# Shaping a minibinder against ribosomal protein uL18

A phenylalanine on a beta strand of bacterial large ribosomal subunit protein uL18 offers a binder a flat, nonpolar surface amid many basic residues. Here a 66-residue helical minibinder lies across it.

Target: MNKSTVGRARRKRRIRKKVSGTTARPRLSVFRSAKHIYAQVIDDTSGTTLVSHSSRSKGFEAEGDKTAAAREVGKLLAAACKEKGVEQVVFDRNGFIYHGRVKALAEGAREGGLSF

Starting binder: SEEEDEREDRRNIRAFLENILEKMSEAAARRAGRRFLHLYKKDPKMLNLARQEMRKMPVLREVANQ

This is the structural model for those sequences.
Amino acid sequence: MNKSTVGRARRKRRIRKKVSGTTARPRLSVFRSAKHIYAQVIDDTSGTTLVSHSSRSKGFEAEGDKTAAAREVGKLLAAACKEKGVEQVVFDRNGFIYHGRVKALAEGAREGGLSF
Amino acid sequence: SEEEDEREDRRNIRAFLENILEKMSEAAARRAGRRFLHLYKKDPKMLNLARQEMRKMPVLREVANQ
Repeated sequence: MNKSTVGRARRKRRIRKKVSGTTARPRLSVFRSAKHIYAQVIDDTSGTTLVSHSSRSKGFEAEGDKTAAAREVGKLLAAACKEKGVEQVVFDRNGFIYHGRVKALAEGAREGGLSF
Repeated sequence: SEEEDEREDRRNIRAFLENILEKMSEAAARRAGRRFLHLYKKDPKMLNLARQEMRKMPVLREVANQ
């Protein structure tokens, strides 16, 4: 019998922490690749993505450094949210550390009018 | 380098997918997996990497093959 398997399963359950969005406060979910940053705003009650933006989109403006690009993604995301009547979100960094491009995206989103 | 970028991207994708599998029911995880793939629809390299990592996970394998 494999006792270590049981212990590992219990640890996984214990460390589960949910960041969940609602229609009034959807979840701003961030993913970062080596070259790009991606974000989507999700209504977890319906399972739908309300808006999404990334530094990979064609026609994305200035190429600046990755941090500058992340800030612009945040601003564009916030503008799209405003058009849909979304002003408040729950920020979900998906395990990424809050610095660098992730922090820049959050700052851009706040500059664009999102509250979180 | 490109190889270092790909390794980093695979690690981040794997960590993301493991997190959703830990936090969600299987049905919710499949929906999250579909949203994750949709995020890369204009990024063929990242889409391919995401599919490869998802295929390694039984719950997400069919989602990856769509």

Every structure and outcome below reflects a computational model's view of the interface, not a laboratory measurement. Binder residues N12, I13 and F16 in helix 1, with F36 and Y40 in helix 2, surround the target's phenylalanine, F31. Each variant is made from and compared with the template, the best design so far.

## Helix 1, helix 2 and the following loop

D9E lengthens a helix 1 aspartate that rests against target S33 and hydrogen bonds to the backbone of target A34. According to the structural model, the substitution greatly decreases binding. No reliable bound arrangement emerges, but the backbone bond may depend on aspartate's shorter reach.

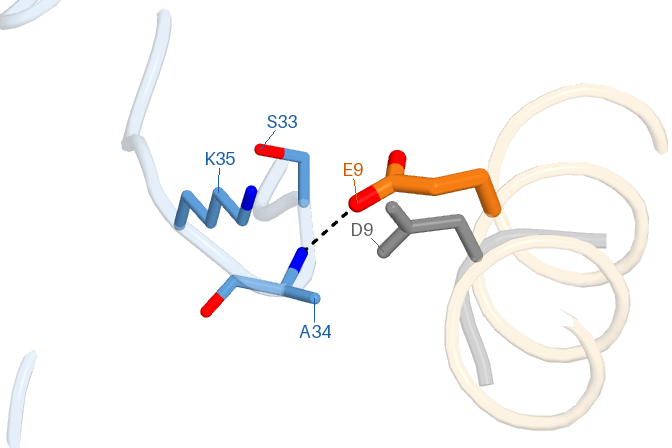
D9E near target S33, A34 and K35, with the old side chain gray, the new one orange and target residues blue. These views use one predicted model apiece and draw its polar contacts as dashes; the text goes by what most predictions agree on, which may be fewer bonds.

F36W + D43W replaces a helix 2 ring touching target F31, and a loop aspartate that hydrogen bonds to target Y38 and forms a salt bridge with target R56. This form is predicted to grip less tightly. Its placement is uncertain, and either added bulk or lost polar bonds could be responsible.

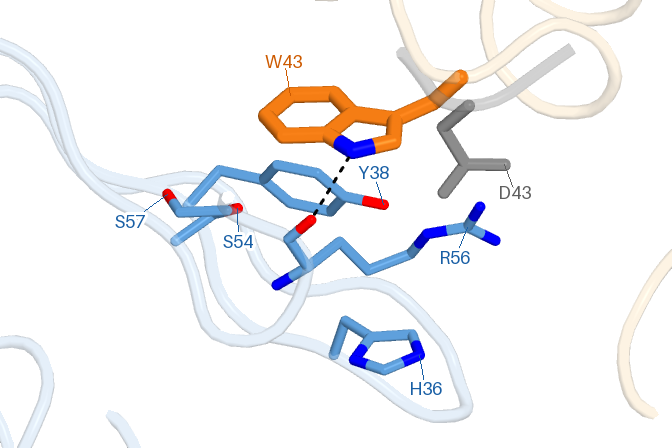
D43W beside target H36, Y38 and R56.

E22Y changes a helix 1 glutamate that touches target K12 and bonds through its backbone to target R16. The prediction is essentially unchanged binding. Tyrosine makes no lasting contact, suggesting that the original contacts contribute little.

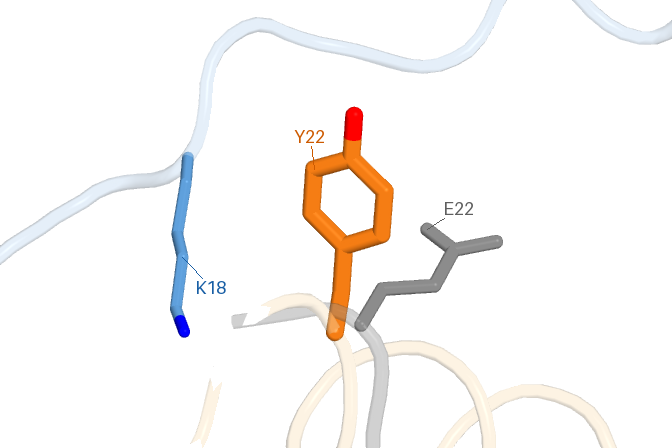
E22Y near target K18, with the old binder laid onto the new pose.

## Around target F31 and N94

N19R replaces a helix 1 asparagine that has no consistent target contact. According to the model, binding increases. Arginine reaches target N94, plausibly extending the interface with its longer side chain, and this variant becomes the template.

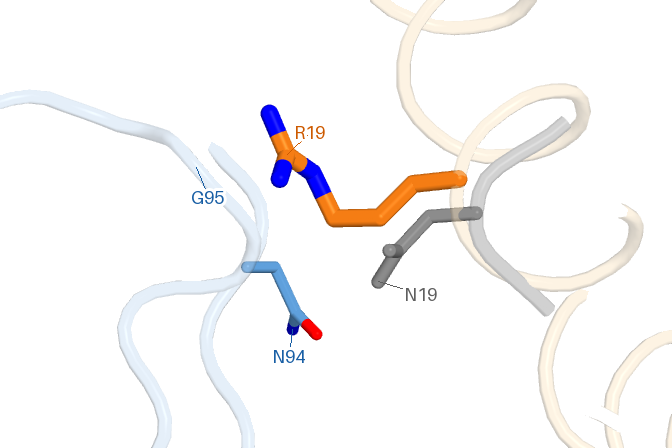
N19R beside target N94 and G95.

Y40F removes the hydroxyl from a helix 2 tyrosine lying against target F31 and Y38. The Y40F form is predicted to grip far more tightly and is carried forward. The ring keeps both partners, while binder M46 gains contact with target F31 and binder N12 recovers a hydrogen bond to the target R32 backbone. Burying a hydroxyl without a partner is costly, which may explain the preference for phenylalanine.

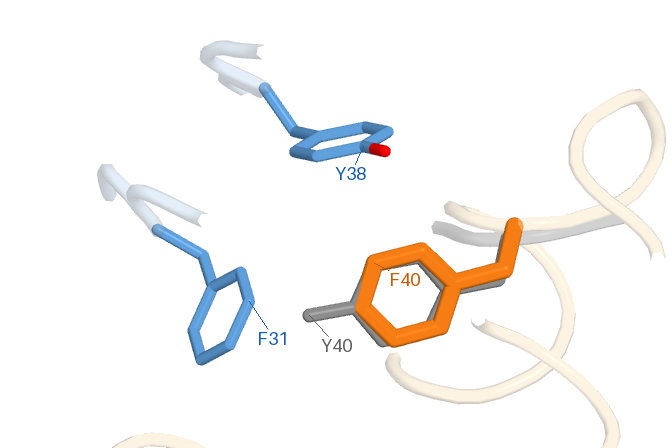
Y40F with target F31 and Y38.

F16Y + R19V alters two helix 1 residues: F16 touches target F31 and N94, while R19 lies against that asparagine and bonds to its backbone. The predicted result is reduced binding. Tyrosine keeps the ring's contacts, but valine has no stable partner. The cost could come from the added hydroxyl, the shortened reach or both.

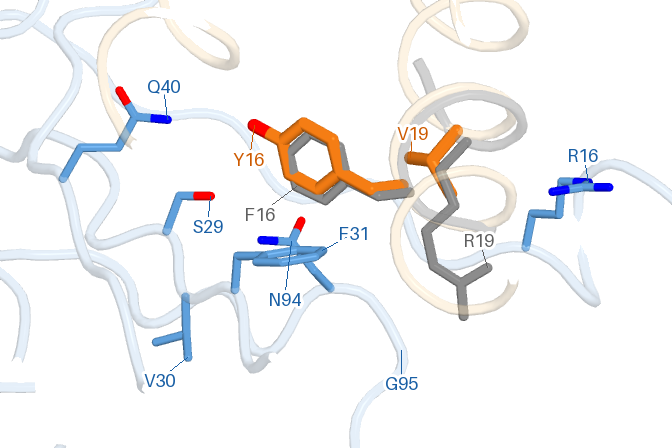
F16Y + R19V near target F31, N94 and G95.

In N12E + F40W, the original asparagine touches target F31 and F96 and bonds to the target R32 backbone, while the phenylalanine meets target F31 and Y38. According to the model, binding decreases sharply. Glutamate forms a salt bridge with target R32 but loses the backbone bond and the contact with target F96; tryptophan keeps both aromatic neighbors. A charge beside nonpolar rings, or crowding by tryptophan, may outweigh the new bridge.

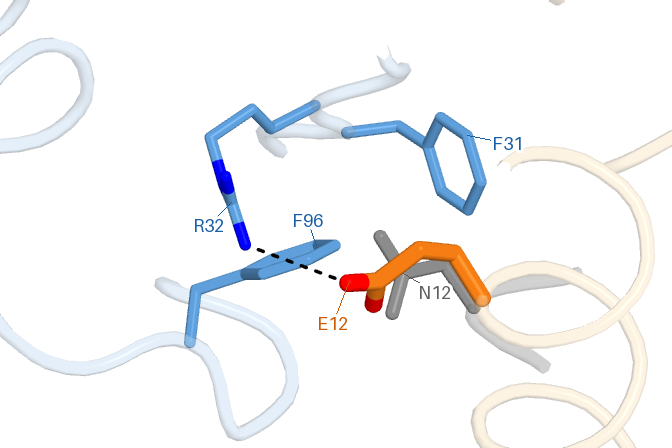
N12E among target F31, R32 and F96.

F16L puts an aliphatic side chain in place of the ring touching target F31 and N94. This form is expected to grip about as tightly. Leucine retains both contacts, so the position appears to need nonpolar packing more than aromaticity. The template keeps F16.

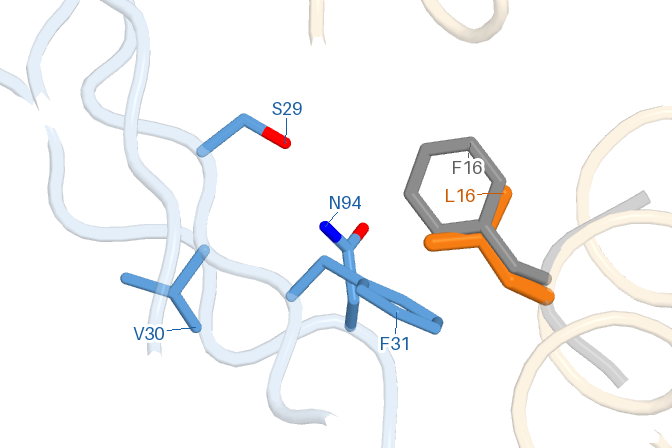
F16L near target S29, V30, F31 and N94.

R19F + F40D replaces the arginine bonded to target N94 and the ring against target F31 and Y38. The prediction is greatly reduced binding. The model cannot place the binder reliably. A carboxylate in the aromatic cluster is a likely cause, although the pair does not separate it from R19F.

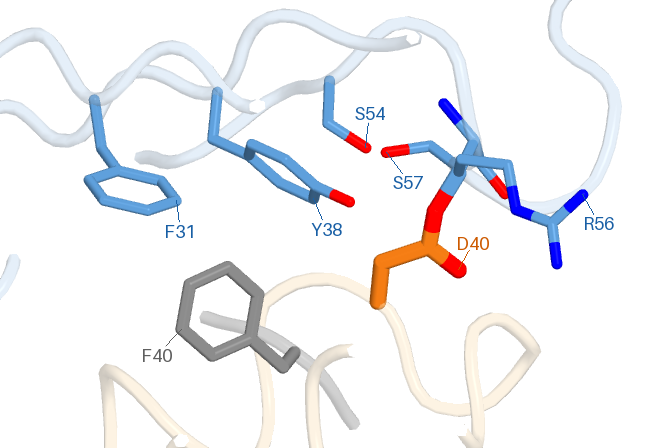
F40D near target F31, Y38 and R56.

## The flanks and the binder's loops

R35L changes a helix 2 arginine that touches target I42 and bonds to the target G47 backbone, but sits near the like charge of target R27. According to the model, binding is largely unaffected. Leucine contacts target I42, G47 and T48, and its backbone bonds to target Q40, while binder K42 loses its backbone bond to target R56. Relief from repulsion may offset the lost bonds.

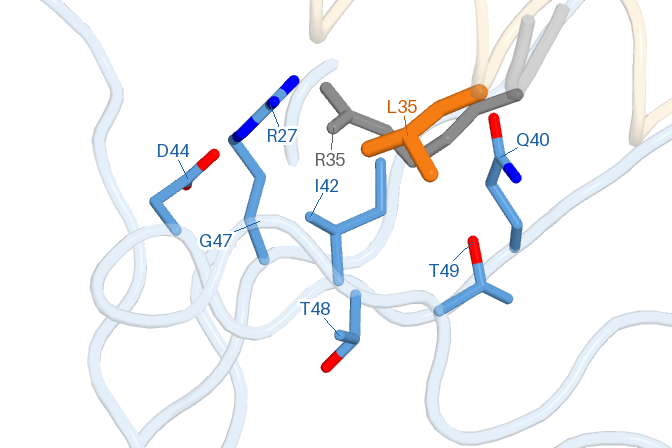
R35L among target R27, Q40, I42, G47 and T48.

R19T + M24W shortens the arginine at target N94 and enlarges a loop methionine that only grazes target K18 and R27. This form is predicted to grip about as tightly as the template. Threonine just brushes target N94, while tryptophan settles against target D44. A loss and a gain may cancel, or both may be small.

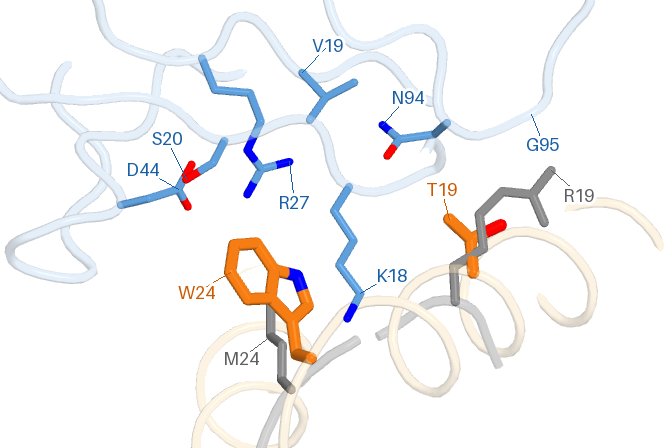
R19T + M24W with target K18, R27, D44 and N94.

K23E + K42D reverses two binder charges. K23, in helix 1, touches target K18 and bonds to it through the backbone; the backbone of loop residue K42 bonds to target R56. The prediction is enhanced binding, and both substitutions join the template. E23 preserves the old contacts, D42 touches target S57 and bonds to the target K58 backbone, and binder D5 gains a salt bridge with target K35. Acids probably suit these basic surroundings, though neither substitution can be credited alone.

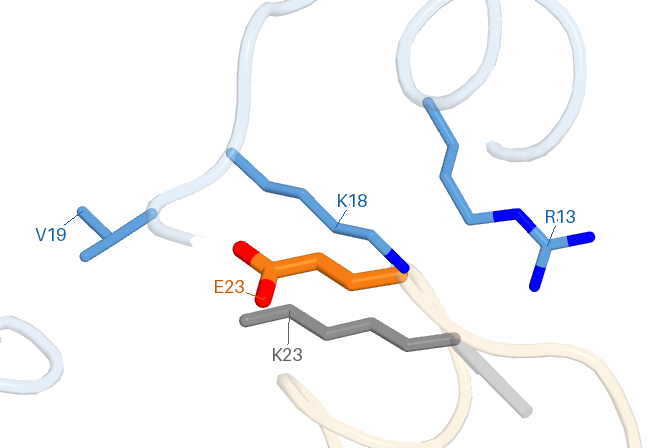
K23E near target R13, K18 and V19.

## Along helix 1 and its neighbors

E8R reverses a helix 1 glutamate that forms a salt bridge with target R32 and touches target A34. According to the model, binding stays about the same. Arginine finds no regular partner, and the bridge from binder D5 to target K35 also disappears, suggesting that both bridges are dispensable.

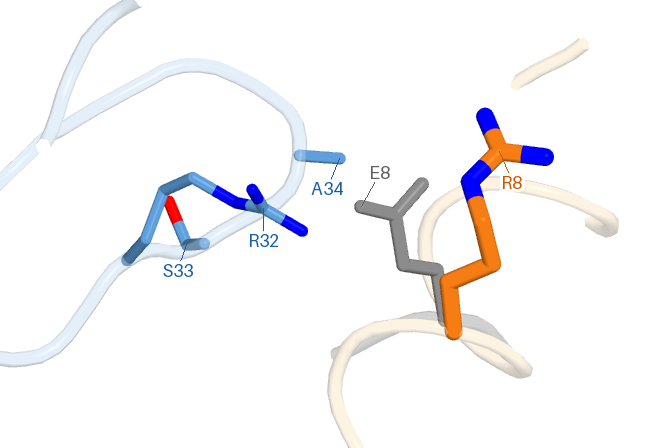
E8R beside target R32, S33 and A34.

R19L + E23K replaces the arginine bonded to target N94 and the glutamate whose backbone bonds to target K18. This form is expected to hold on about equally well. Both new residues touch the same partners without the hydrogen bonds. Tolerance of lysine hints that D42 contributes more to the earlier gain, but the accompanying R19L leaves that uncertain.

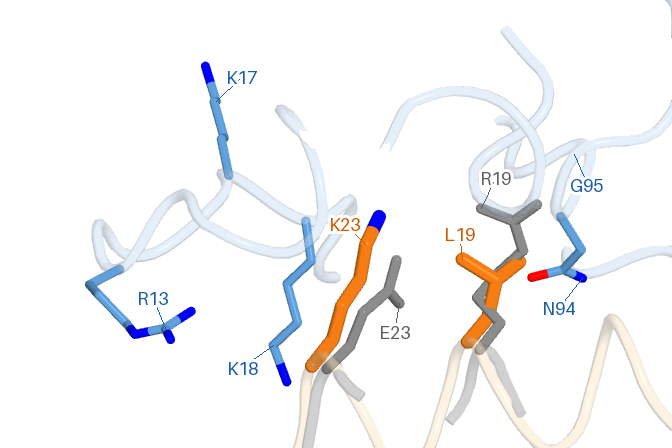
R19L + E23K with target K18, N94 and G95.

N12T changes the asparagine that meets target F31 and F96 and bonds to the target R32 backbone. The prediction is no appreciable change in binding. Threonine keeps both ring contacts without the bond, and binder E8 loses its bridge to target R32. Packing by a small, neutral side chain may be enough here.

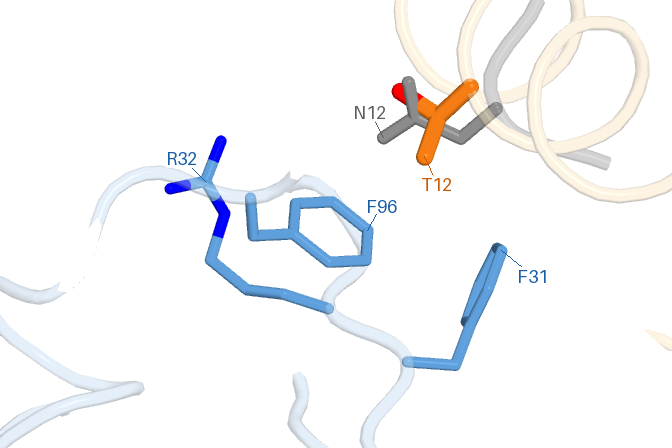
N12T among target F31, R32 and F96.

D5R + F40L replaces a helix 1 aspartate that touches target A34 and pairs with target K35, along with the ring against target F31 and Y38. According to the model, binding is roughly unchanged. Arginine touches both of the aspartate's partners despite lysine's like charge, while leucine retains only target Y38. The contacts do not explain why these apparent losses cost so little.

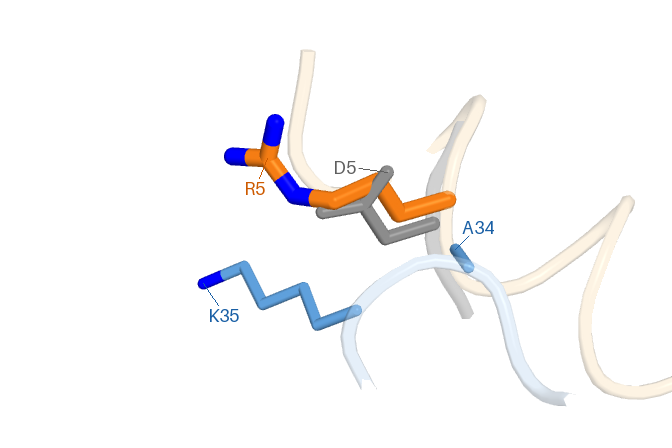
D5R beside target A34 and K35.

M24E puts an acid in place of the loop methionine that lightly brushes target K18 and R27. This form is predicted to grip much as the template does. Glutamate makes no persistent contact, and binder E23 loses its hold on target K18, suggesting that this edge bears little load.

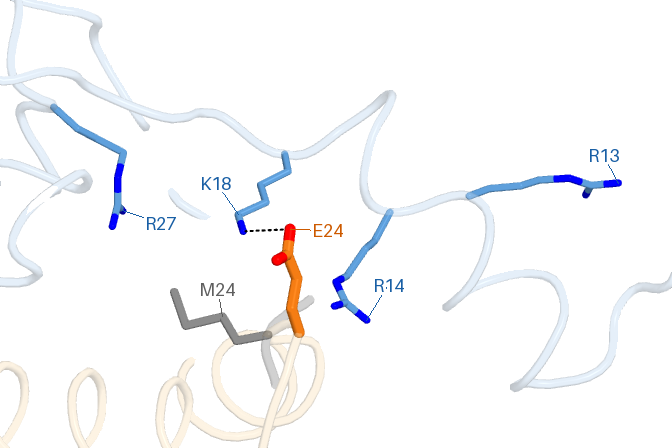
M24E near target R13, R14, K18 and R27.

## The interface as a whole

The best design carries N19R + K23E + Y40F + K42D and is predicted to bind far better than the start, with a confidently modelled interface.

Final binder: SEEEDEREDRRNIRAFLERILEEMSEAAARRAGRRFLHLFKDDPKMLNLARQEMRKMPVLREVANQ

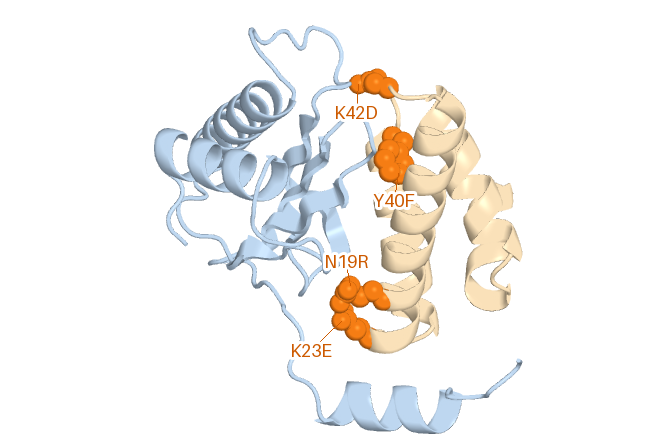
The final complex, with the target pale blue, the binder pale orange and side chains that differ from the start as orange spheres.

The predictions favor a nonpolar core around target F31 and Y38, supplied by binder positions 13, 16, 36, 39, 40 and 46. Phenylalanine is strongly preferred to tyrosine at binder position 40, and leucine is tolerated there in a paired variant. Position 16 accepts phenylalanine or leucine, and position 12 a small, neutral residue such as asparagine or threonine.

Around this core, they favor binder D9 against the target A34 backbone, D43 beside target Y38 and R56, and acids at binder positions 23 and 42 together. Arginine at binder position 19 usefully reaches target N94, although some paired replacements do as well. Binder positions 5, 8, 22, 24 and 35 appear more forgiving.

The clearest substitution to avoid is lengthening D9 to glutamate. Paired variants also caution, less conclusively, against acids at binder positions 12 or 40, tyrosine at 16, and tryptophan at 36, 40 or 43.